Biochemist: How does a nanobody grip a surface where greasy side chains sit among charges? This site on RidA, an enamine deaminase of the YjgF/YER057c/UK114 family from Pseudomonadota, mixes tryptophan, leucine and proline with acidic and basic residues, and burying an unpaired charge is costly.

The target is MFDGYRAAFETYGFSPAVKSRGFLFISGQVGARPDGSAPDSVAEQTEWALKRVAELLRIAGLDLTDLVDVTSYHVDIETTLPEFMAVKKKFIQSPYPAWSIIGTSGLSRPELKVEIRAVAALRD

The starting nanobody is QVQLQESGGGLVQAGGSLRLSCAASGNPFDIYGMGWYRQAPGKEREFVAAIIGDDFTDYADSVKGRFTISRDNAKNTVYLQMNSLKPEDTAVYYCASGFGEYWGQGTQVTVSS

Predicted complex (target, then binder):
């Protein structure tokens, strides 16, 4: 087994974010630490995922108010969604982006409970 | 291609301090969410501290109150200020970014009693 240094886009063929045609497309952000490990709680995973979205926005000169379309994916949605929504309210303020909330049987690893994919409008 | 380079390790007496640096280069979209991890001989690599953005930080219980992670976005550099060092802190310290894709080569920290 060689180490985990290999970039995701080199291994799986995707970018963390892509600018195109006036938009920033943000690949799904999971609630994981920089080593790939996930916190035990859904609330902490949600904080990591949203902070990762916010950081990609910041790198592109944007913030969360520039989001226009968001899809979030939830494992065990009936039990995990309430914790997610409590944290989301701290980050996402009016005016709200379009948002789809989707239950799924699993994410890329079994410990992951939340994934957030988003699109933002670029500023001028 | 992201590259991470740690520096600042060395030998220090118990109770002393060190400041580690991790300089990152590459596509800014690939350098988000950074953290410090450590591995002592014969043990598994363990979480020490992580930061994303300017103000979201997390620490292992064993280092809370003694270690501080911080970030200089202008230099793409993350720091670990280690105070009140103990022999148990002896390890190779690694910088990581992304979701486990990018790791530095490590810097040795040795705390003598």
């Amino acid at each position: 087994m060689f180490d985990g240094y290999r970039a995701a886009f080199e291994t799986y063929g995707f970018s963390p974010a892509v600018k195109s045609r006036g938009f920033l497309f943000i690949s799904g952000q999971v609630g994981a630490r920089p080593d790939g490990s996930a916190p035990d709680s859904v609330a902490e995973q949600t904080e990591w995922a949203l902070k990762r979205v916010a950081e990609l926005l910041r790198i592109a000169g944007l913030d969360l108010t520039d989001l226009v379309d968001v899809t979030s994916y939830h494992v065990d949605i009936e039990t995990t969604l309430p914790e997610f929504m409590a944290v989301k309210k701290k980050f996402i303020q009016s005016p709200y982006p379009a948002w789809s909330i989707i239950g799924t049987s699993g994410l890329s690893r079994p410990e992951l409970k939340v994934e957030i994919r988003a699109v933002a409008a670029l500023r001028d | 291609q992201v590259q991470l380079q740690e520096s600042g390790g060395g030998l220090v007496q118990a109770g002393g301090s060190l400041r580690l640096s991790c300089a990152a280069s590459g596509n800014p979209f690939d350098i988000y969410g950074m953290g410090w991890y450590r591995q002592a001989p014969g043990k598994e690599r363990e979480f020490v501290a992580a930061i994303i953005g300017d103000d979201f930080t997390d620490y292992a219980d064993s280092v809370k109150g003694r270690f501080t992670i911080s970030r200089d976005n202008a230099k793409n550099t993350v720091y670990l200020q280690m105070n009140s060092l103990k022999p148990e802190d002896t390890a190779v310290y690694y910088c990581a970014s992304g979701f486990g894709e990018y790791w530095g080569q490590g810097t040795q920290v040795t705390v003598s009693s």

Structural biologist: All structures and binding effects here are computed, not measured. Numbering runs sequentially along each chain, without antibody conventions. Each candidate carries replacements in the nanobody and is compared with the baseline, the best design so far.

Biochemist: What happens with Gly33Leu in CDR1 and Glu101Leu in CDR3?

Structural biologist: Gly33 grazes target Pro34, and Glu101 rests against target Ala8. Predicted affinity decreases, and no reliable binding mode emerges. Leucine may crowd the space at 33, but either replacement could be responsible.

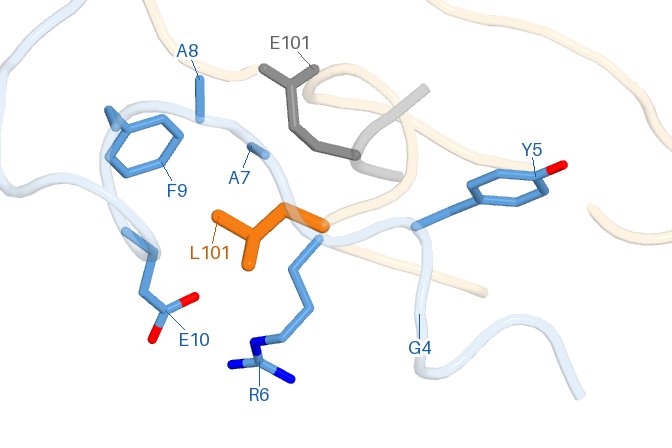
Glu101Leu near target Ala7, Ala8 and Phe9, with the old side chain gray, the new one orange and target residues blue. The close-ups each come from a single predicted structure, whose polar contacts are dashed; the discussion ignores those that don't recur across predictions.

Biochemist: How about Phe99Trp, in CDR3?

Structural biologist: Phe99 packs against target Val30, Ala32 and Arg52. Predicted affinity is about level, so the baseline stays. The nanobody shifts and tryptophan meets target Pro34 and Arg52. Framework Tyr37 and Phe47 gain contacts with Pro34, while binder Tyr32 loses its hydrogen bond to target Gln29. Gains and losses seem to cancel.

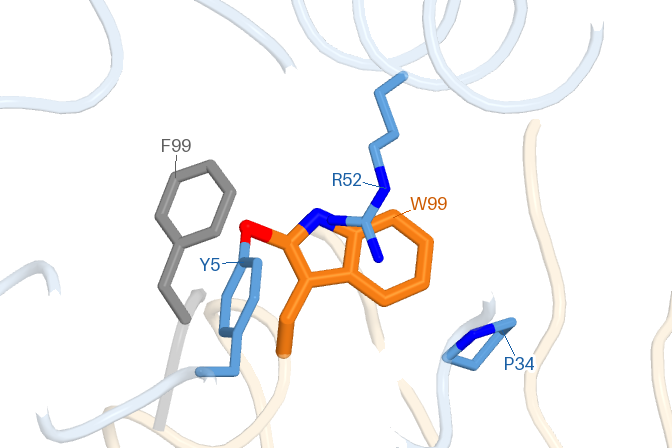
Phe99Trp near target Tyr5, Pro34 and Arg52, with the old binder laid onto the new pose.

Biochemist: And Ala50Trp with Gly53Lys, both in CDR2?

Structural biologist: Ala50 nestles against target Pro34 and Trp48, while Gly53 brushes target Glu55. This candidate underperforms badly in silico, with no dependable pose. An indole probably cannot fit where a methyl group sat, though lysine may contribute too.

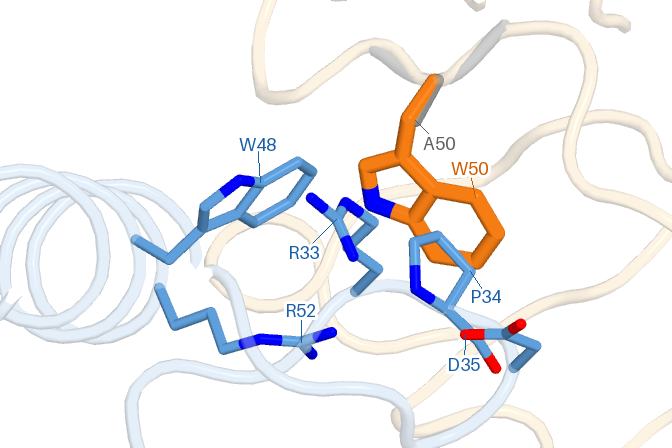
Ala50Trp near target Pro34, Trp48 and Arg52, with the variant laid onto the earlier pose.

Biochemist: What do Ile52Asn and Phe56Met do in the same loop?

Structural biologist: Ile52 lies against Trp48, Lys51, Arg52 and Glu55 on a target helix, and Phe56 covers its Glu47, Trp48 and Lys51. Predicted affinity decreases, and the placement becomes uncertain. Those charged side chains have hydrocarbon stems, which a polar amide and a flexible thioether may cover less well.

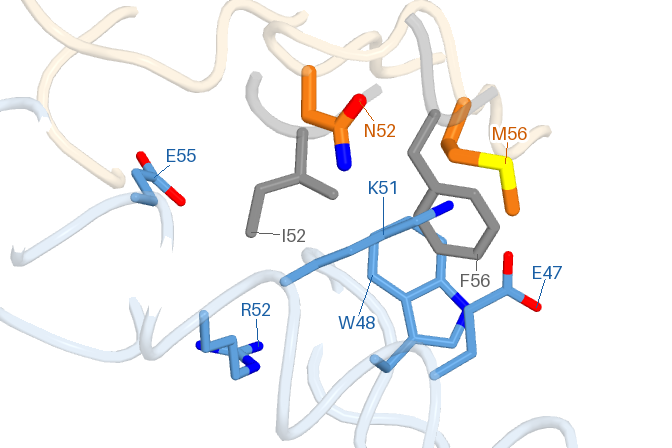
Ile52Asn and Phe56Met beside target Glu47, Trp48, Lys51, Arg52 and Glu55.

Biochemist: Suppose Tyr32Asp in CDR1 comes with Ile52Phe.

Structural biologist: Tyr32 touches target Pro16, Arg52, Glu55 and Leu56 and hydrogen-bonds to Gln29, while Ile52 sits on the helix. The pair outperforms in silico and becomes the baseline. Asp32 has no lasting partner, and Phe52 keeps isoleucine's neighbors. The pose shifts: binder Phe99 gains a backbone hydrogen bond to target Pro34 and packs against Gly36, while binder Phe29 loses target Ala17, Leu56 and Ile59. Closer engagement of the Pro34 loop may explain the gain, but neither replacement can claim it alone.

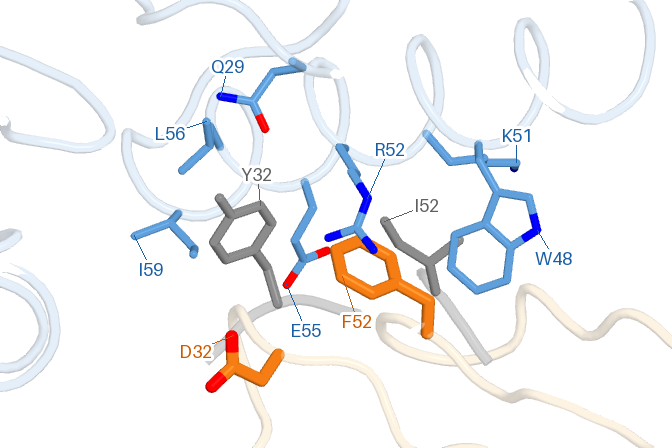
Tyr32Asp and Ile52Phe near target Gln29, Trp48, Arg52 and Glu55.

Biochemist: From there, what about Gly33Tyr with Ser97Thr in CDR3?

Structural biologist: Both original residues only skim target Pro34. Predicted affinity decreases sharply, and the complex has no trustworthy arrangement. Both replacements add bulk beside the proline, so crowding is plausible.

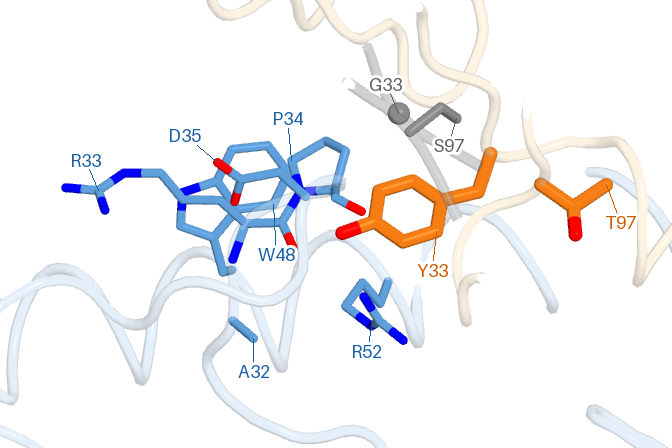
Gly33Tyr and Ser97Thr near target Arg33, Pro34 and Trp48.

Biochemist: How does Ser97Arg fare with Phe99Ser?

Structural biologist: Ser97 lies at the edge of target Pro34. Phe99 bonds to that proline's backbone and packs against target Ala32, Gly36 and Arg52. The candidate underperforms by a wide margin in silico, without a settled pose. Serine gives up the ring's packing, and arginine brings a long cation near the target's arginines; either could hurt.

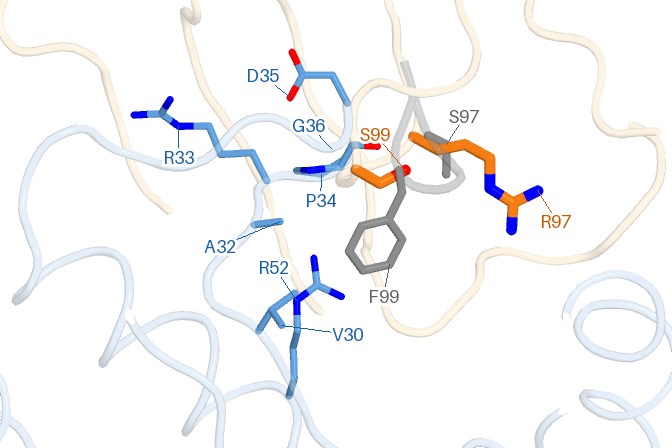
Ser97Arg and Phe99Ser near target Ala32, Pro34 and Arg52, with the variant laid onto the earlier pose.

Biochemist: What does Phe56Tyr do by itself?

Structural biologist: Phe56 rests on target Glu47, Trp48 and Lys51. Predicted affinity decreases steeply, and no convincing pose remains. The added hydroxyl might be buried without a hydrogen-bond partner, though the contacts do not establish that.

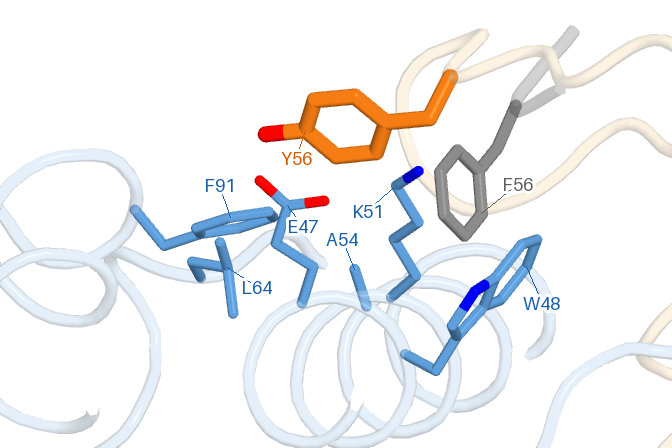
Phe56Tyr near target Glu47, Trp48 and Lys51.

Biochemist: And Ile31Leu, in CDR1?

Structural biologist: Ile31 touches target Tyr5, Leu56 and Ile59. There is little change in predicted affinity, and isoleucine stays. Leucine keeps Tyr5 and Ile59 while trading Leu56 for target Phe2 and Gly4, apparently an even exchange between similar hydrophobic side chains.

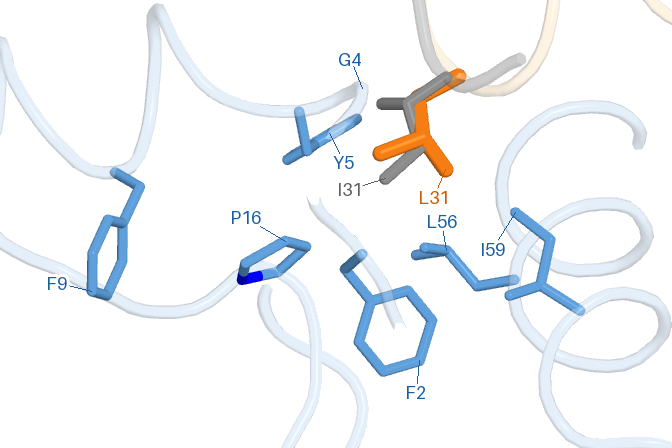
Ile31Leu near target Phe2, Gly4, Tyr5, Leu56 and Ile59.

Biochemist: What follows from Asp30Gly in CDR1 plus Ala50Leu?

Structural biologist: Asp30 makes glancing contact with target Tyr5 and Glu55, and Ala50 sits against target Pro34 and Trp48. The pair heavily underperforms in silico and cannot be placed reliably. Leucine may overfill position 50, although glycine could also loosen CDR1.

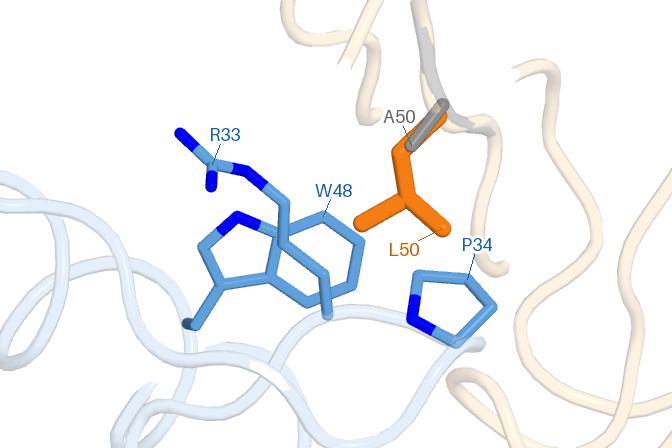
Ala50Leu near target Arg33, Pro34 and Trp48, with the variant laid onto the earlier pose.

Biochemist: How about Gly35Asp, at the end of CDR1?

Structural biologist: Gly35 just reaches target Pro34. The decrease in predicted affinity is large, with no clear binding mode. A carboxylate here probably lacks room and water, and target Asp35 nearby could repel it.

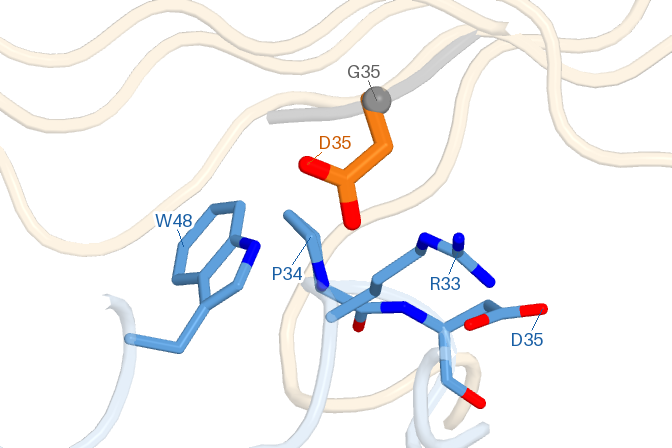
Gly35Asp near target Pro34, Asp35 and Trp48, with the variant laid onto the earlier pose.

Biochemist: What about Ala50Phe alone?

Structural biologist: Alanine's methyl group still meets target Pro34 and Trp48. This candidate underperforms severely in silico and has no reliable pose. Here the replacement is isolated, and it agrees with the tryptophan and leucine candidates: the space seems too tight for a large side chain, even a hydrophobic one.

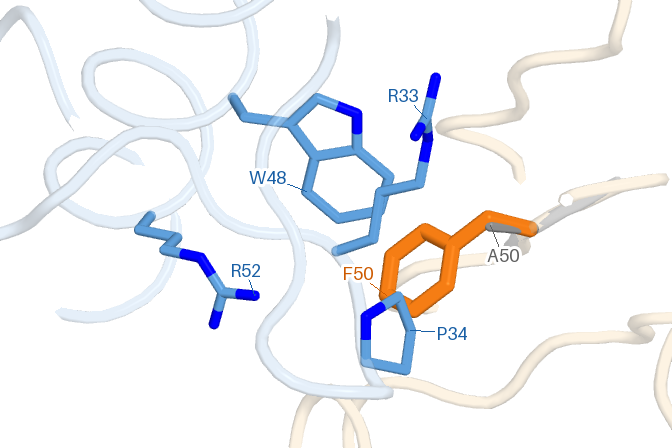
Ala50Phe near target Pro34, Trp48 and Arg52, with the variant laid onto the earlier pose.

Biochemist: And Phe52Tyr?

Structural biologist: Phe52 contacts target Trp48, Lys51, Arg52 and Glu55. Predicted affinity decreases greatly, and the docking becomes uncertain. The hydroxyl may be too long or too polar for this spot; polarity would also fit the earlier asparagine candidate.

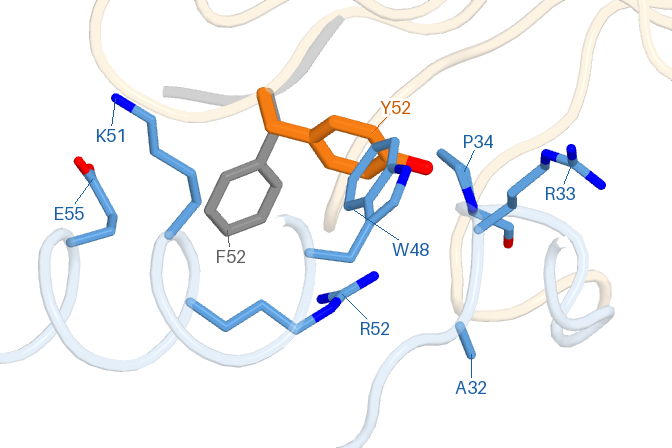
Phe52Tyr near target Trp48, Lys51, Arg52 and Glu55, with the variant laid onto the earlier pose.

Biochemist: What if Gly33Ala accompanies Phe52Ile?

Structural biologist: Gly33 grazes target Pro34, and Phe52 covers the same helical patch. Predicted affinity increases, so both replacements enter the baseline. Ala33 lightly touches target Pro34, Trp48 and Arg52, and Ile52 retains the ring's partners. The pose shifts, bringing binder Phe29 onto target Pro16, Leu56 and Ile59, while binder Ala96 eases off target Asp35. A methyl group may fit where leucine and tyrosine seemed too big, but the two replacements' effects cannot be separated.

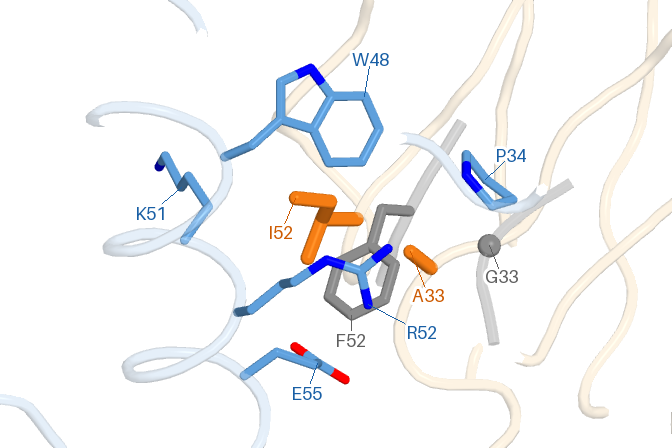
Gly33Ala and Phe52Ile near target Pro34, Trp48 and Arg52.

Biochemist: On that baseline, how do Ile52Phe and Gly100Pro behave?

Structural biologist: Ile52 packs along the helix, and Gly100 in CDR3 makes a backbone hydrogen bond with target Pro34. The candidate underperforms markedly in silico, leaving no credible pose. Proline lacks an amide hydrogen and restricts the backbone, making it the likelier cause, since an earlier baseline accommodates Phe52.

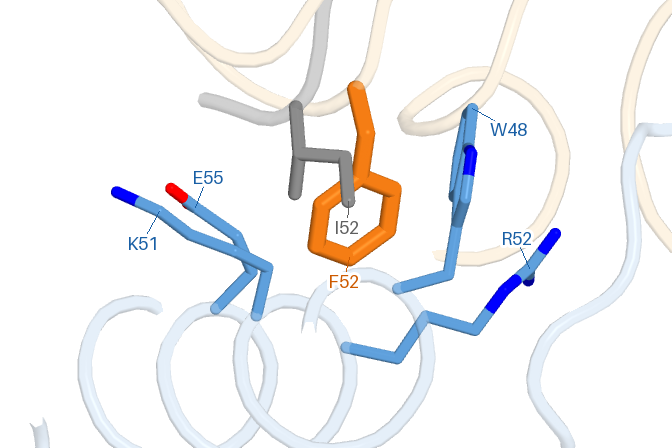
Ile52Phe beside target Trp48, Lys51, Arg52 and Glu55.

Biochemist: And Ile52Phe with Phe56Leu?

Structural biologist: Together the original residues cover target Glu47, Trp48, Lys51, Arg52 and Glu55. Predicted affinity decreases. Leu56 keeps the same partners, but Phe52 no longer reaches Glu55. Binder Asp32 loses a salt bridge that it makes with target Arg52 in this baseline, and approaches the like-charged Glu55. Poorer coverage of the helix may be responsible, through either replacement.

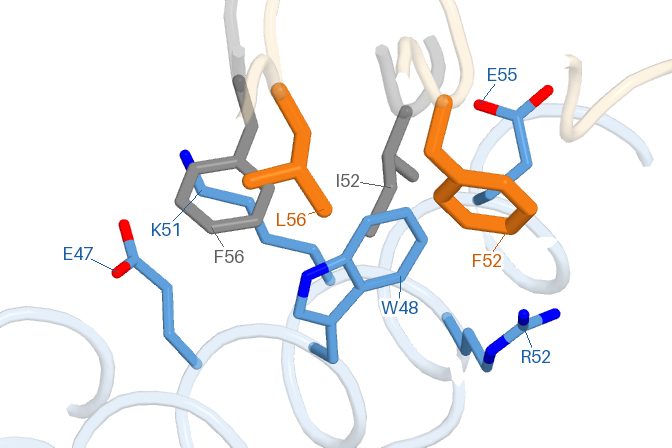
Ile52Phe and Phe56Leu beside target Glu47, Trp48, Lys51, Arg52 and Glu55.

Biochemist: What does Ala96Asp do in CDR3?

Structural biologist: Ala96 has only faint contact with target Pro34. A large decrease in predicted affinity follows, with no dependable pose. As at binder position 35, an acid probably sits poorly beside the nonpolar proline and acidic Asp35 of the target.

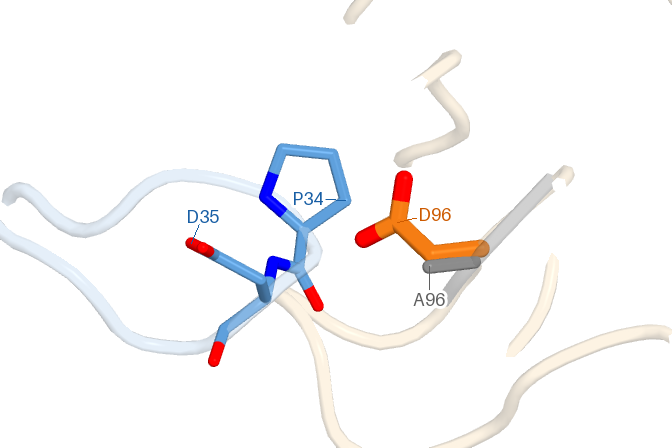
Ala96Asp near target Pro34 and Asp35, with the variant laid onto the earlier pose.

Biochemist: How about Asp32Tyr with Asp55Glu in CDR2?

Structural biologist: Asp32 forms the salt bridge with target Arg52, and Asp55 is at the fringe of target Lys51. In silico the pair underperforms substantially, and its position is unresolved. Tyrosine fits in the starting design but may not suit the shifted pose; the longer glutamate could also matter.

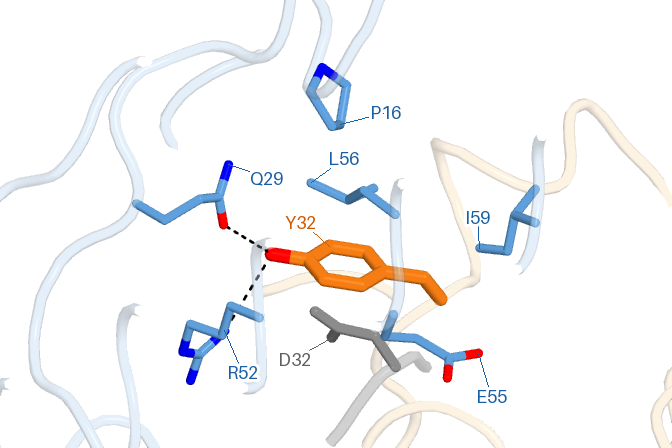
Asp32Tyr near target Pro16, Gln29, Arg52 and Glu55.

Biochemist: What happens with Ile52Leu?

Structural biologist: Ile52 lies against target Trp48, Lys51, Arg52 and Glu55. Leucine outperforms it in silico and is carried forward. It keeps those partners, and binder Asp58 gains packing and a hydrogen bond with Trp48. Moving the branch point outward may let CDR2 seat better. The gain comes even though Asp32 loses its salt bridge and nears Glu55, so that bridge appears dispensable.

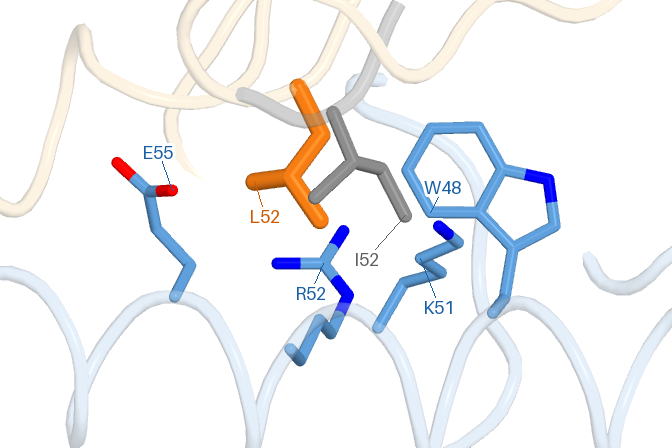
Ile52Leu beside target Trp48, Lys51, Arg52 and Glu55.

Biochemist: Which design comes out best overall?

Structural biologist: The one carrying Tyr32Asp, Gly33Ala and Ile52Leu. It far outperforms the starting nanobody in silico, and its interface is predicted with confidence.

Its sequence is QVQLQESGGGLVQAGGSLRLSCAASGNPFDIDAMGWYRQAPGKEREFVAAILGDDFTDYADSVKGRFTISRDNAKNTVYLQMNSLKPEDTAVYYCASGFGEYWGQGTQVTVSS

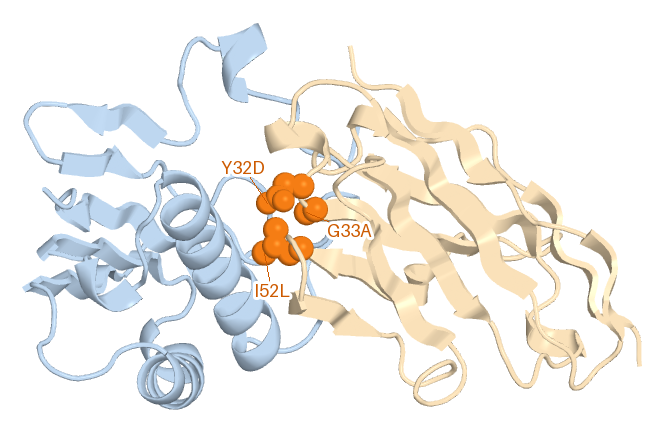
The final complex, with the target pale blue, the binder pale orange and side chains that differ from the start as orange spheres.

Biochemist: So what does this target want from a binder?

Structural biologist: The predictions favor nonpolar cover for the helix around target Trp48, with leucine at binder position 52 and phenylalanine at 56. Binder Phe29 covers target Pro16, Leu56 and Ile59. At 99, phenylalanine packs between the target's Pro34 loop and Arg52, and tryptophan does about as well in the starting design.

That loop is held by backbone hydrogen bonds from binder Phe99 and Gly100. The framework helps: Tyr37 hydrogen-bonds to target Asp35, Trp103 packs against it, and Phe47 lies against target Arg33. Binder Asp58 pairs with that arginine and hydrogen-bonds to Trp48. Aspartate at 32 is retained, though its own contribution is unclear.

Around target Pro34, the predictions favor small residues: alanine at binder positions 33, 50 and 96, glycine at 35 and serine at 97. They argue against bulk at 50, acids at 35 or 96, and tyrosine at 52 or 56. Less certainly, because those replacements come in pairs, they also discourage large residues at 33 or 97, serine at 99 and proline at 100.